The binder covered a surface of an elongin-B-like protein from a chordate, made up of an exposed strand edge, a hydrophobic patch beside it and the face of a nearby helix. All structures and outcomes here came from computer prediction, and none was measured in the laboratory.

Target sequence: MGGVTTEKRQLSSSTVSLPGTDHQMDVFLMIQRRKTTIFTDAKENSTVFELKCIIESILKQPPREQKLFKNDQLLKDSMTLLECGFTGENTPAEAPALLRLAFLADEISAHRS

Starting binder, a 68-residue miniprotein: PSKRKIEEFIKIIEREAKISPEEARKVRKFLYAIKKFLAEKGASRARIKFYRRKRKGSRPSRTFVLTV

Structure prediction before any mutation:
């Protein structure tokens, strides 16, 4: 029975190839609302909700009252930045991607004005 | 902001955050992208706030907040 020899696969994969597997790339973002722009980095596997939590720590608006848009598309809280189409290759530090931020209060204010 | 103000800001970040030269290059690239953005908006002035998270074991965040 040669079934016990499958460890050879694990030895080669665990020792040699893994030092480069922290391949979660940074993505660089511009998050714009009115006259305020937040420039930040995040990991590709961060979620939109996590990004809203960062925004909350800065702008003091809870995530439920935030809307984030890529172009005209509203982003769902559960999407990762990678799922939104942001990669470390397409959003490097020298060319960050644009997100628009709106608060629910902004929509109410604009409607009444 | 001017070139001189960006370089000053980078020195402050390098000193306070103790970042490697590799990370400092990324920060410099990011700050020059910010400068390009401000130029495209026609803004000659902006307030820039740098946010660092100092937590046990956490790396500093690279977050800049601008008001034009």
């Amino acid at each position: 029975m040669g079934g016990v020899t499958t460890e050879k696969r694990q030895l080669s994969s665990s020792t040699v190839s893994l030092p480069g597997t922290d391949h979660q790339m940074d993505v660089f973002l511009m998050i714009q609302r009115r006259k305020t722009t937040i420039f930040t980095d995040a990991k590709e596997n961060s979620t939109v909700f996590e990004l809203k939590c960062i925004i909350e720590s800065i702008l003091k608006q809870p995530p439920r009252e935030q809307k984030l848009f890529k172009n005209d598309q509203l982003l769902k809280d559960s999407m990762t930045l990678l799922e939104c189409g942001f990669t470390g290759e397409n959003t490097p530090a020298e060319a960050p991607a644009l997100l628009r931020l709106a608060f629910l209060a902004d929509e109410i204010s604009a409607h009444r004005s | 902001p001017s070139k001189r103000k960006i370089e000053e800001f980078i020195k402050i970040i390098e000193r306070e955050a103790k970042i490697s030269p590799e990370e400092a290059r990324k920060v410099r690239k990011f700050l020059y992208a910010i400068k390009k953005f401000l130029a495209e908006k026609g803004a000659s002035r902006a307030r820039i706030k740098f946010y660092r998270r100092k937590r046990k074991g956490s790396r500093p965040s690279r977050t800049f907040v601008l008001t034009v």

The binder's second strand paired with the target's strand at Thr37 and Phe39. Its second helix lay over target Phe28, Met30, Phe39 and the loop bearing Ala93, Glu94 and Pro96, while its Tyr51 and Val65 reached Ile58 on the target's helix. Each mutant was built on the current lead, the best design up to that point, and every swap was in the binder.

## Mutant 1: V68Q

Val68, at the binder's C-terminus, made a backbone hydrogen bond with target Lys35. With glutamine there, predicted binding was stronger, and the mutant became the lead. The bond persisted, the pose shifted, and binder Arg62 lost its salt bridge to target Asp26. These contacts did not explain the gain.

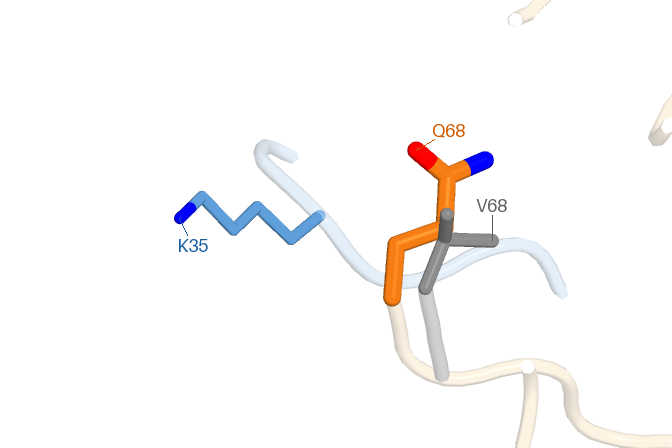
V68Q near target Lys35, with the old binder laid onto the new pose, the old side chain gray, the new orange and target residues blue. Dashes in these pictures mark polar contacts in a single prediction; the discussion ignores those that don't recur across predictions.

## Mutant 2: P60E + T67E

Pro60 had no steady contact, and Thr67 only grazed target Lys35 and Thr36. Predicted binding was about the same, so the lead stood. Neither glutamate found a new partner, despite the nearby lysine.

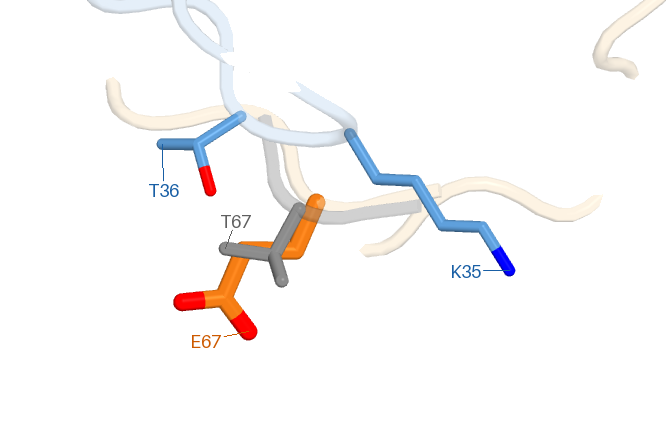
T67E beside target Lys35 and Thr36.

## Mutant 3: T63W + V65H

Thr63 hydrogen-bonded to target Thr40 and touched Ile58, while Val65 lay against target Ile38 and Ile58. The mutant drew level in the prediction and was set aside. In a different pose, Trp63 rested on target Ile58 and His65 made no lasting contact. The large indole may have offset the lost valine packing.

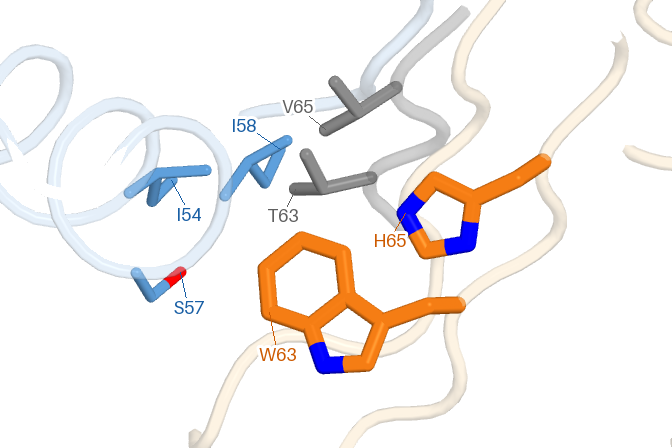
T63W + V65H near target Ile54, Ser57 and Ile58, with the old binder laid onto the new pose.

## Mutant 4: E16D + K49L + R52Y + L66I

Of these residues, only Leu66 engaged the target, pairing with the Thr37 backbone and touching Phe39. Predicted binding held steady, and the lead stayed. Ile66 kept both contacts. Asp16 formed a salt bridge with target Lys8, Leu49 met target Glu7, and Tyr52 paired with the backbone of target Arg9, yet this added interface brought no net benefit.

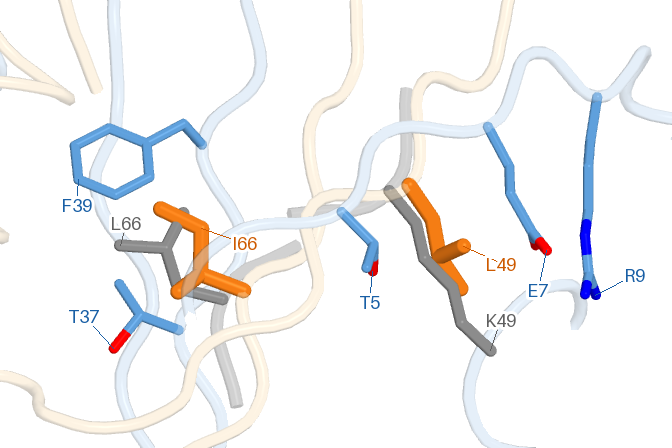
L66I and K49L with target Thr5, Glu7, Arg9, Thr37 and Phe39.

## Mutant 5: P1V + F9A

Neither Pro1 nor Phe9 held on to the target. The mutant was an equally good predicted binder and was not kept. Both replacements remained outside the interface, although binder Arg62 regained its salt bridge to target Asp26.

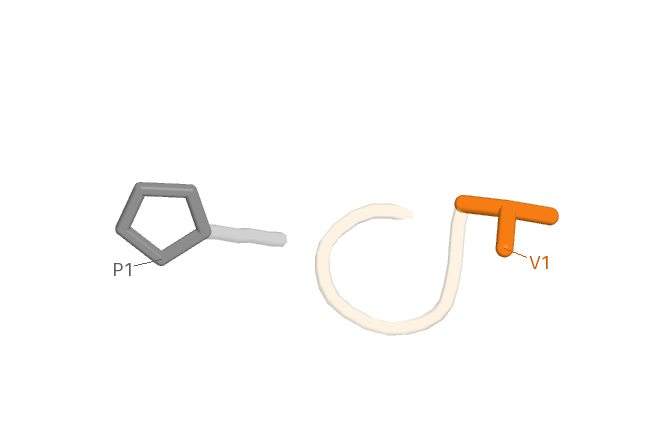
P1V, with the old binder laid onto the new pose and no target residue close enough to draw.

## Mutant 6: F50I + K54S

Phe50, in the first strand, and Lys54, in a loop, lacked stable contacts. The prediction hardly moved, leaving the lead in place. The new residues were likewise unengaged, and binder Arg62 lost a hydrogen bond to target Asp41 without evident cost.

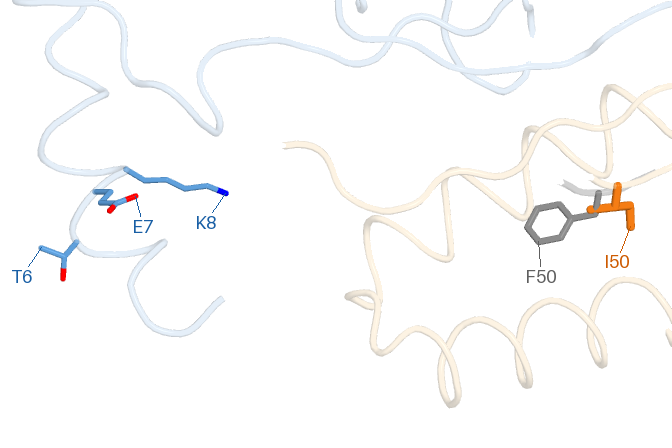
F50I near target Thr6, Glu7 and Lys8.

## Mutant 7: R52P + L66V

Arg52 had no regular partner, whereas Leu66 met target Thr37 and Phe39. This pair came out ahead in the prediction and was carried forward. Val66 kept those contacts in a shifted pose, and binder Arg59 and Arg62 settled against target Lys43 and Asp41. Valine suits strands and proline stiffens loops, so either might have helped.

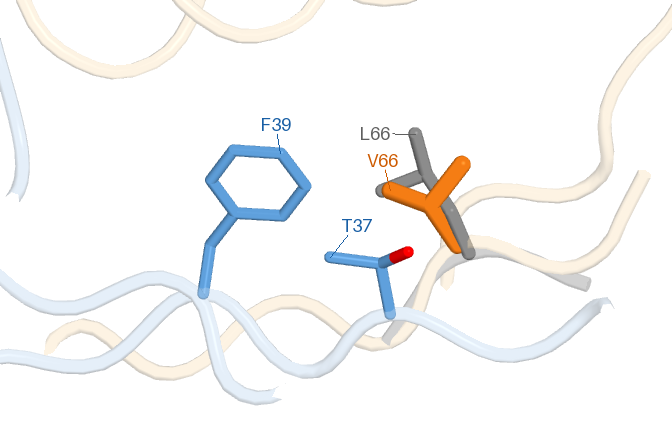
L66V beside target Thr37 and Phe39.

## Mutant 8: E22R + F30L + A33F + T63S

Phe30 spanned target Phe28, Phe39, Thr40, Ala93 and Pro96, and Ala33 touched target Glu94 and Pro96. Thr63 bonded to target Thr40, while Glu22 had no steady partner. The mutant was a better predicted binder and took the lead.

Leu30 now touched only target Phe39, but Phe33 added target Met30 and Phe39 to the alanine's contacts. Ser63 kept its hydrogen bond, Arg22 stayed free, and binder Ser61 gained a bond to the backbone of target Asp41. Moving the aromatic ring one helical turn plausibly fitted the patch better, though no swap was tested alone.

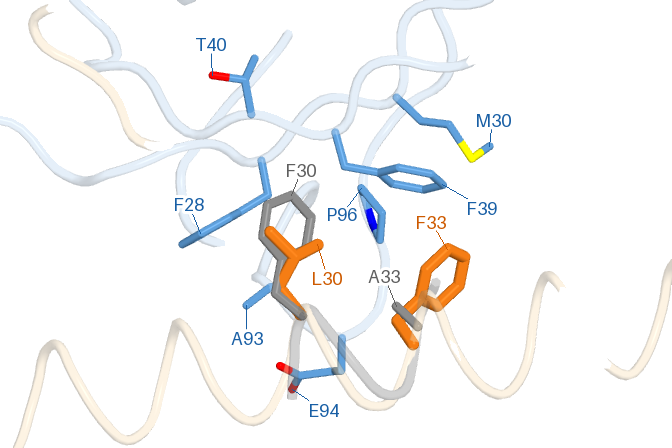
F30L and A33F with target Phe28, Met30, Phe39, Thr40, Ala93, Glu94 and Pro96.

## Mutant 9: F33E + F37I + F64V + V65L

Phe33 and Phe37 both covered target Met30 and Phe39, Phe64 paired with that phenylalanine's backbone, and Val65 touched target Ile38 and Ile58. Predicted binding was far weaker, and the swaps were discarded. Glu33 touched only target Glu94, and Leu65 lost target Ile38, while Ile37 and Val64 kept their contacts. Placing a charge over the hydrophobic patch was a likely cost, but the other swaps may have contributed.

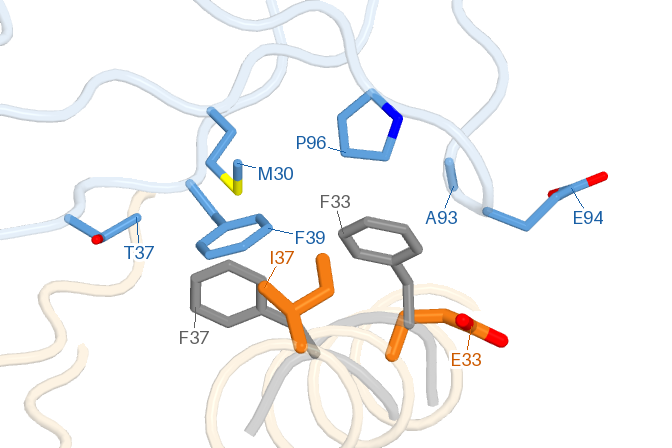
F33E and F37I with target Met30, Thr37, Phe39, Ala93, Glu94 and Pro96.

## Mutant 10: P60V + S61Q

Pro60 by now rested on target Ile54, and Ser61 hydrogen-bonded to target Asp41. The mutant fell behind in the prediction and was dropped. Val60 lost contact, and Gln61 lay on target Ile54 instead of Asp41. Glutamine was perhaps too long to reproduce serine's close-range bonds.

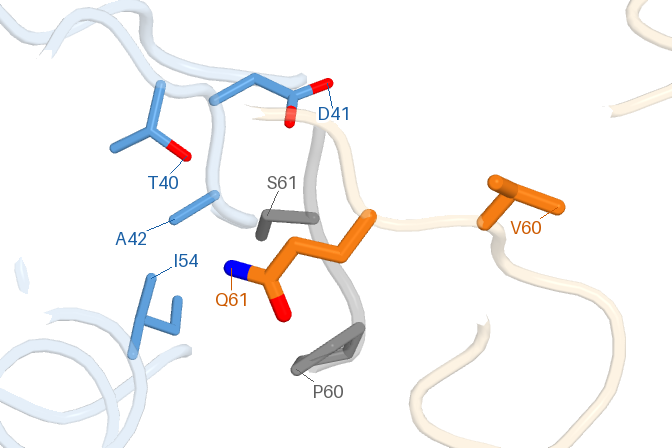
S61Q and P60V near target Thr40, Asp41, Ala42 and Ile54.

## Mutant 11: A17P + K26N

Ala17 sat in a loop without steady contacts, while Lys26 formed a salt bridge with target Asp26 and touched Phe28. Predicted binding strengthened, making this the current lead. Asn26 gave up the bridge but touched target Phe28 and Ala93, and binder Leu30 reached target Pro96. The shorter side chain may have seated the helix better, or Pro17, still unengaged, may have steadied its loop.

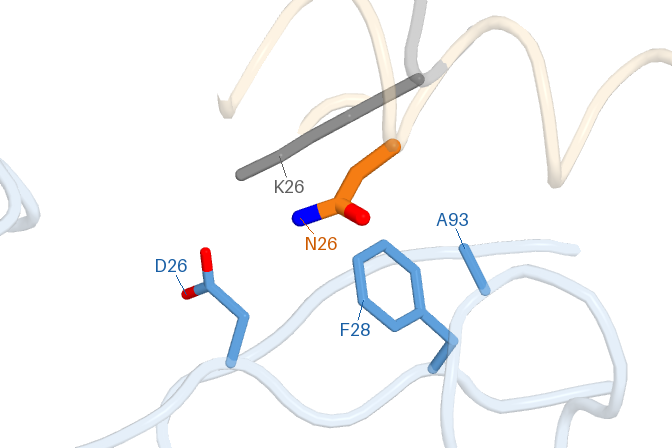
K26N with target Asp26, Phe28 and Ala93.

## Mutant 12: K29N + S61T

Lys29 leaned on target Ala93 and Glu94, and Ser61 bonded to target Asp41. The prediction was essentially unchanged, as was the lead. Asn29 kept both contacts, and Thr61 stayed against target Asp41 while bonding to Thr40. A small hydroxyl side chain seemed sufficient at position 61.

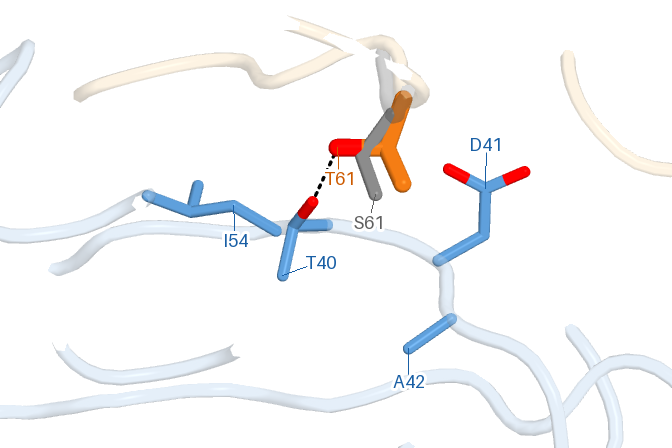
S61T near target Thr40, Asp41, Ala42 and Ile54.

## Mutant 13: R53N + F64L

Arg53 had no lasting contact, and Phe64 paired with the backbone of target Phe39. The mutant was a much poorer predicted binder and was rejected. Leu64 kept the pairing and Asn53 brushed target Ile54. However, binder Ser61 lost its bond to the target Asp41 backbone, and binder Arg59 lost its bond to target Ser57 and approached the like-charged Lys43. Either swap could have unsettled that loop.

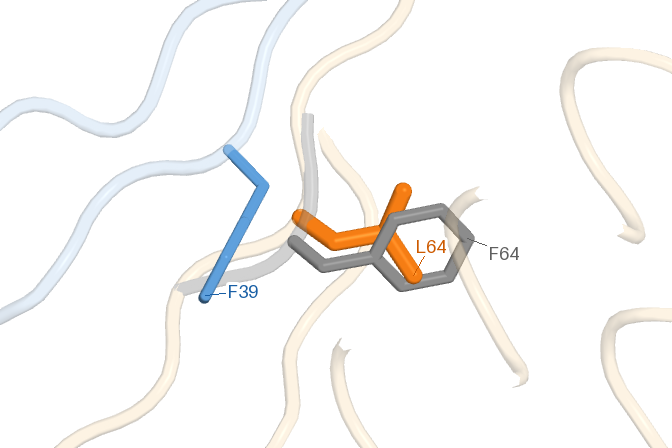
F64L beside target Phe39.

## Mutant 14: S63L + V66A

Ser63 bonded to target Thr40, and Val66 met target Thr37 and Phe39. The mutant tied with the lead in the prediction and was not adopted. Leu63 traded the hydrogen bond for packing on target Ile38 and Ile54, while Ala66 kept only its backbone bond. Hydrophobic contact gained at one position may have balanced that lost at the other.

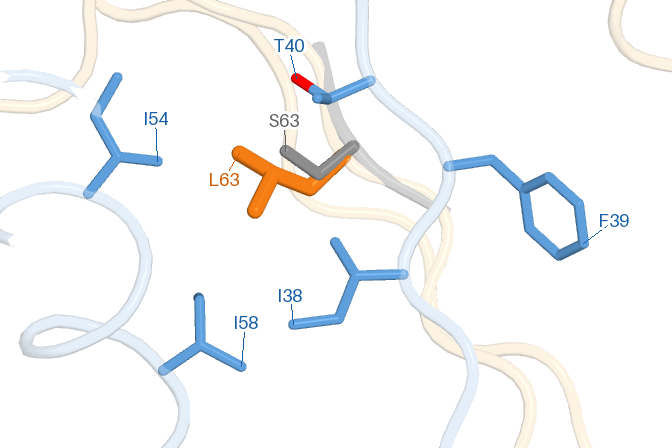
S63L with target Ile38, Phe39, Thr40, Ile54 and Ile58.

## Mutant 15: N26M + K29I

Asn26 touched target Phe28 and Ala93, and Lys29 touched target Ala93 and Glu94. Predicted binding weakened, so the lead stood. Ile29 kept its contacts, but Met26 lost target Ala93 and binder Leu30 lost target Pro96. A new salt bridge from binder Arg22 to target Asp26 did not compensate. This rim of the patch may suit polar residues better.

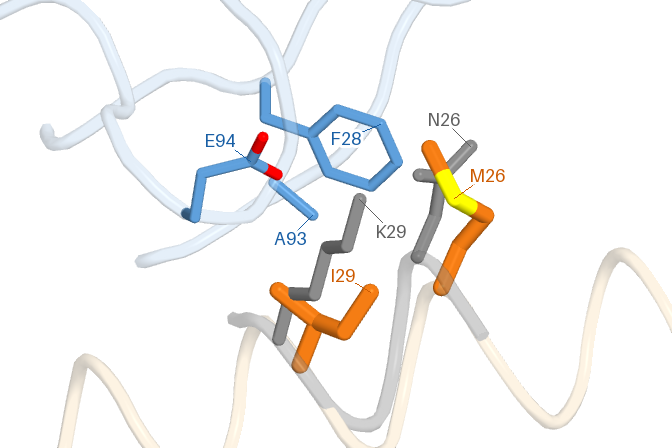
K29I and N26M with target Phe28, Ala93 and Glu94.

## Mutant 16: K18R + K29N

Lys18 had no steady partner, while Lys29 lay on target Ala93 and Glu94. The mutant came out even in the prediction and was left behind. Arg18 stayed free and Asn29 only skimmed the target loop, again suggesting that position 29 did not need a positive charge.

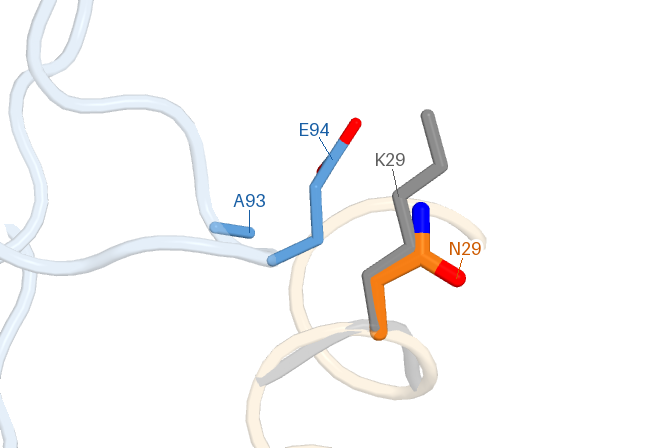
K29N beside target Ala93 and Glu94.

## Mutant 17: Y51M + S61K

Tyr51 rested on target Ile58, and Ser61 bonded to target Asp41. This was a poorer predicted binder and was not retained. Met51 scarcely reached target Ile58. Lys61 lay on target Ile54 rather than pairing with the aspartate, and binder Arg62 lost its backbone bonds to target Asp41. As with glutamine, length at position 61 was a plausible cause, though losing the tyrosine may also have mattered.

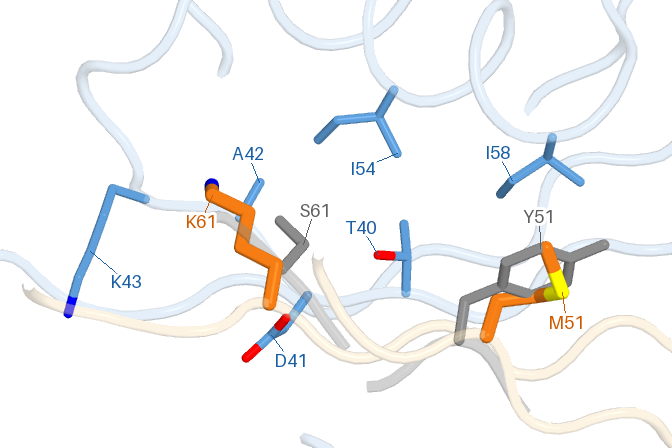
S61K and Y51M with target Thr40, Asp41, Ala42, Lys43, Ile54 and Ile58.

## Mutant 18: F64H + V66T

Phe64 and Val66 paired with the backbone at target Phe39 and Thr37, respectively. The mutant came out far behind in the prediction and was discarded. The binder took a different pose, in which neither new residue held the target. Greater polarity at one or both positions may have undermined the strand pairing.

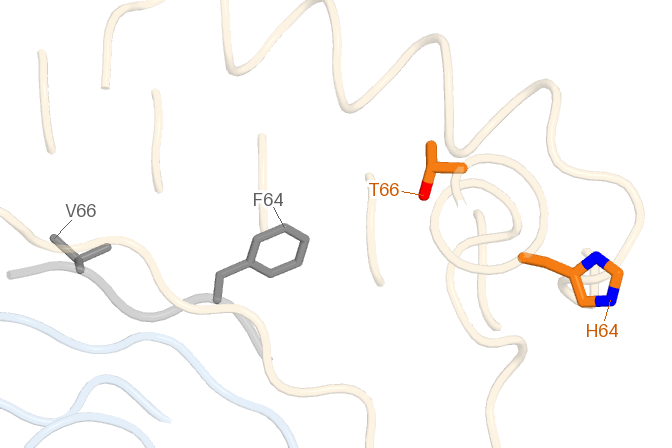
V66T and F64H, with the old binder laid onto the new pose and no target residue close enough to draw.

## Mutant 19: S20V + V66T

Ser20 made no stable contact, and Val66 met target Thr37 and Phe39. Predicted binding was little changed, and the lead remained. Val20 stayed clear of the target, while Thr66 kept both of valine's contacts. This tolerance pointed to F64H as the likelier cause of the previous mutant's decline.

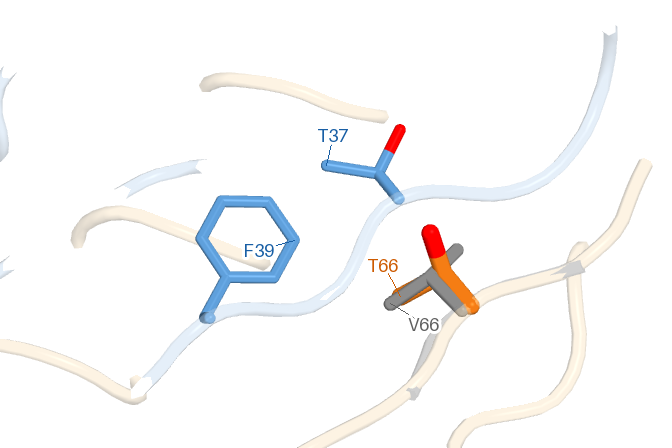
V66T beside target Thr37 and Phe39.

## What this target wants from a binder

The best design was mutant 11, a far better predicted binder than the start, with a confidently modelled interface. It carried A17P + E22R + K26N + F30L + A33F + R52P + T63S + L66V + V68Q.

Final sequence: PSKRKIEEFIKIIEREPKISPREARNVRKLLYFIKKFLAEKGASRARIKFYPRKRKGSRPSRSFVVTQ

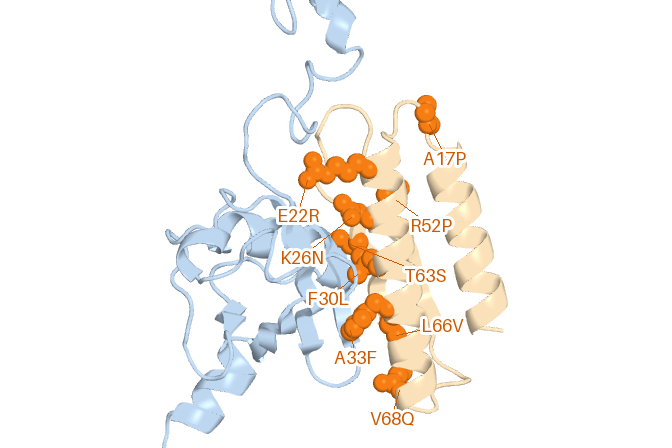
The whole final complex, with the target pale blue, the binder pale orange and side chains that differ from the start as orange spheres.

The predictions favored a binder strand paired through positions 62, 64, 66 and 68 with target Asp41, Phe39, Thr37 and Lys35. Position 66 accepted several aliphatic residues or threonine, and position 63 accepted polar or hydrophobic ones. Phe64 seemed best left alone: every mutant replacing it fell far behind, although each carried other swaps and its backbone contact did not explain why.

They also favored hydrophobic side chains, binder Leu30, Phe33, Ile34 and Phe37, over target Met30, Phe39 and Pro96, with polar residues at rim positions 26 and 29. Binder Tyr51, Pro60 and Val65 covered the target's helix, and position 61 suited serine or threonine beside target Asp41. The changes to avoid, all inferred from combined swaps, were an acidic residue at 33, a long side chain at 61, hydrophobic residues at both 26 and 29, and loss of the phenylalanine at 64.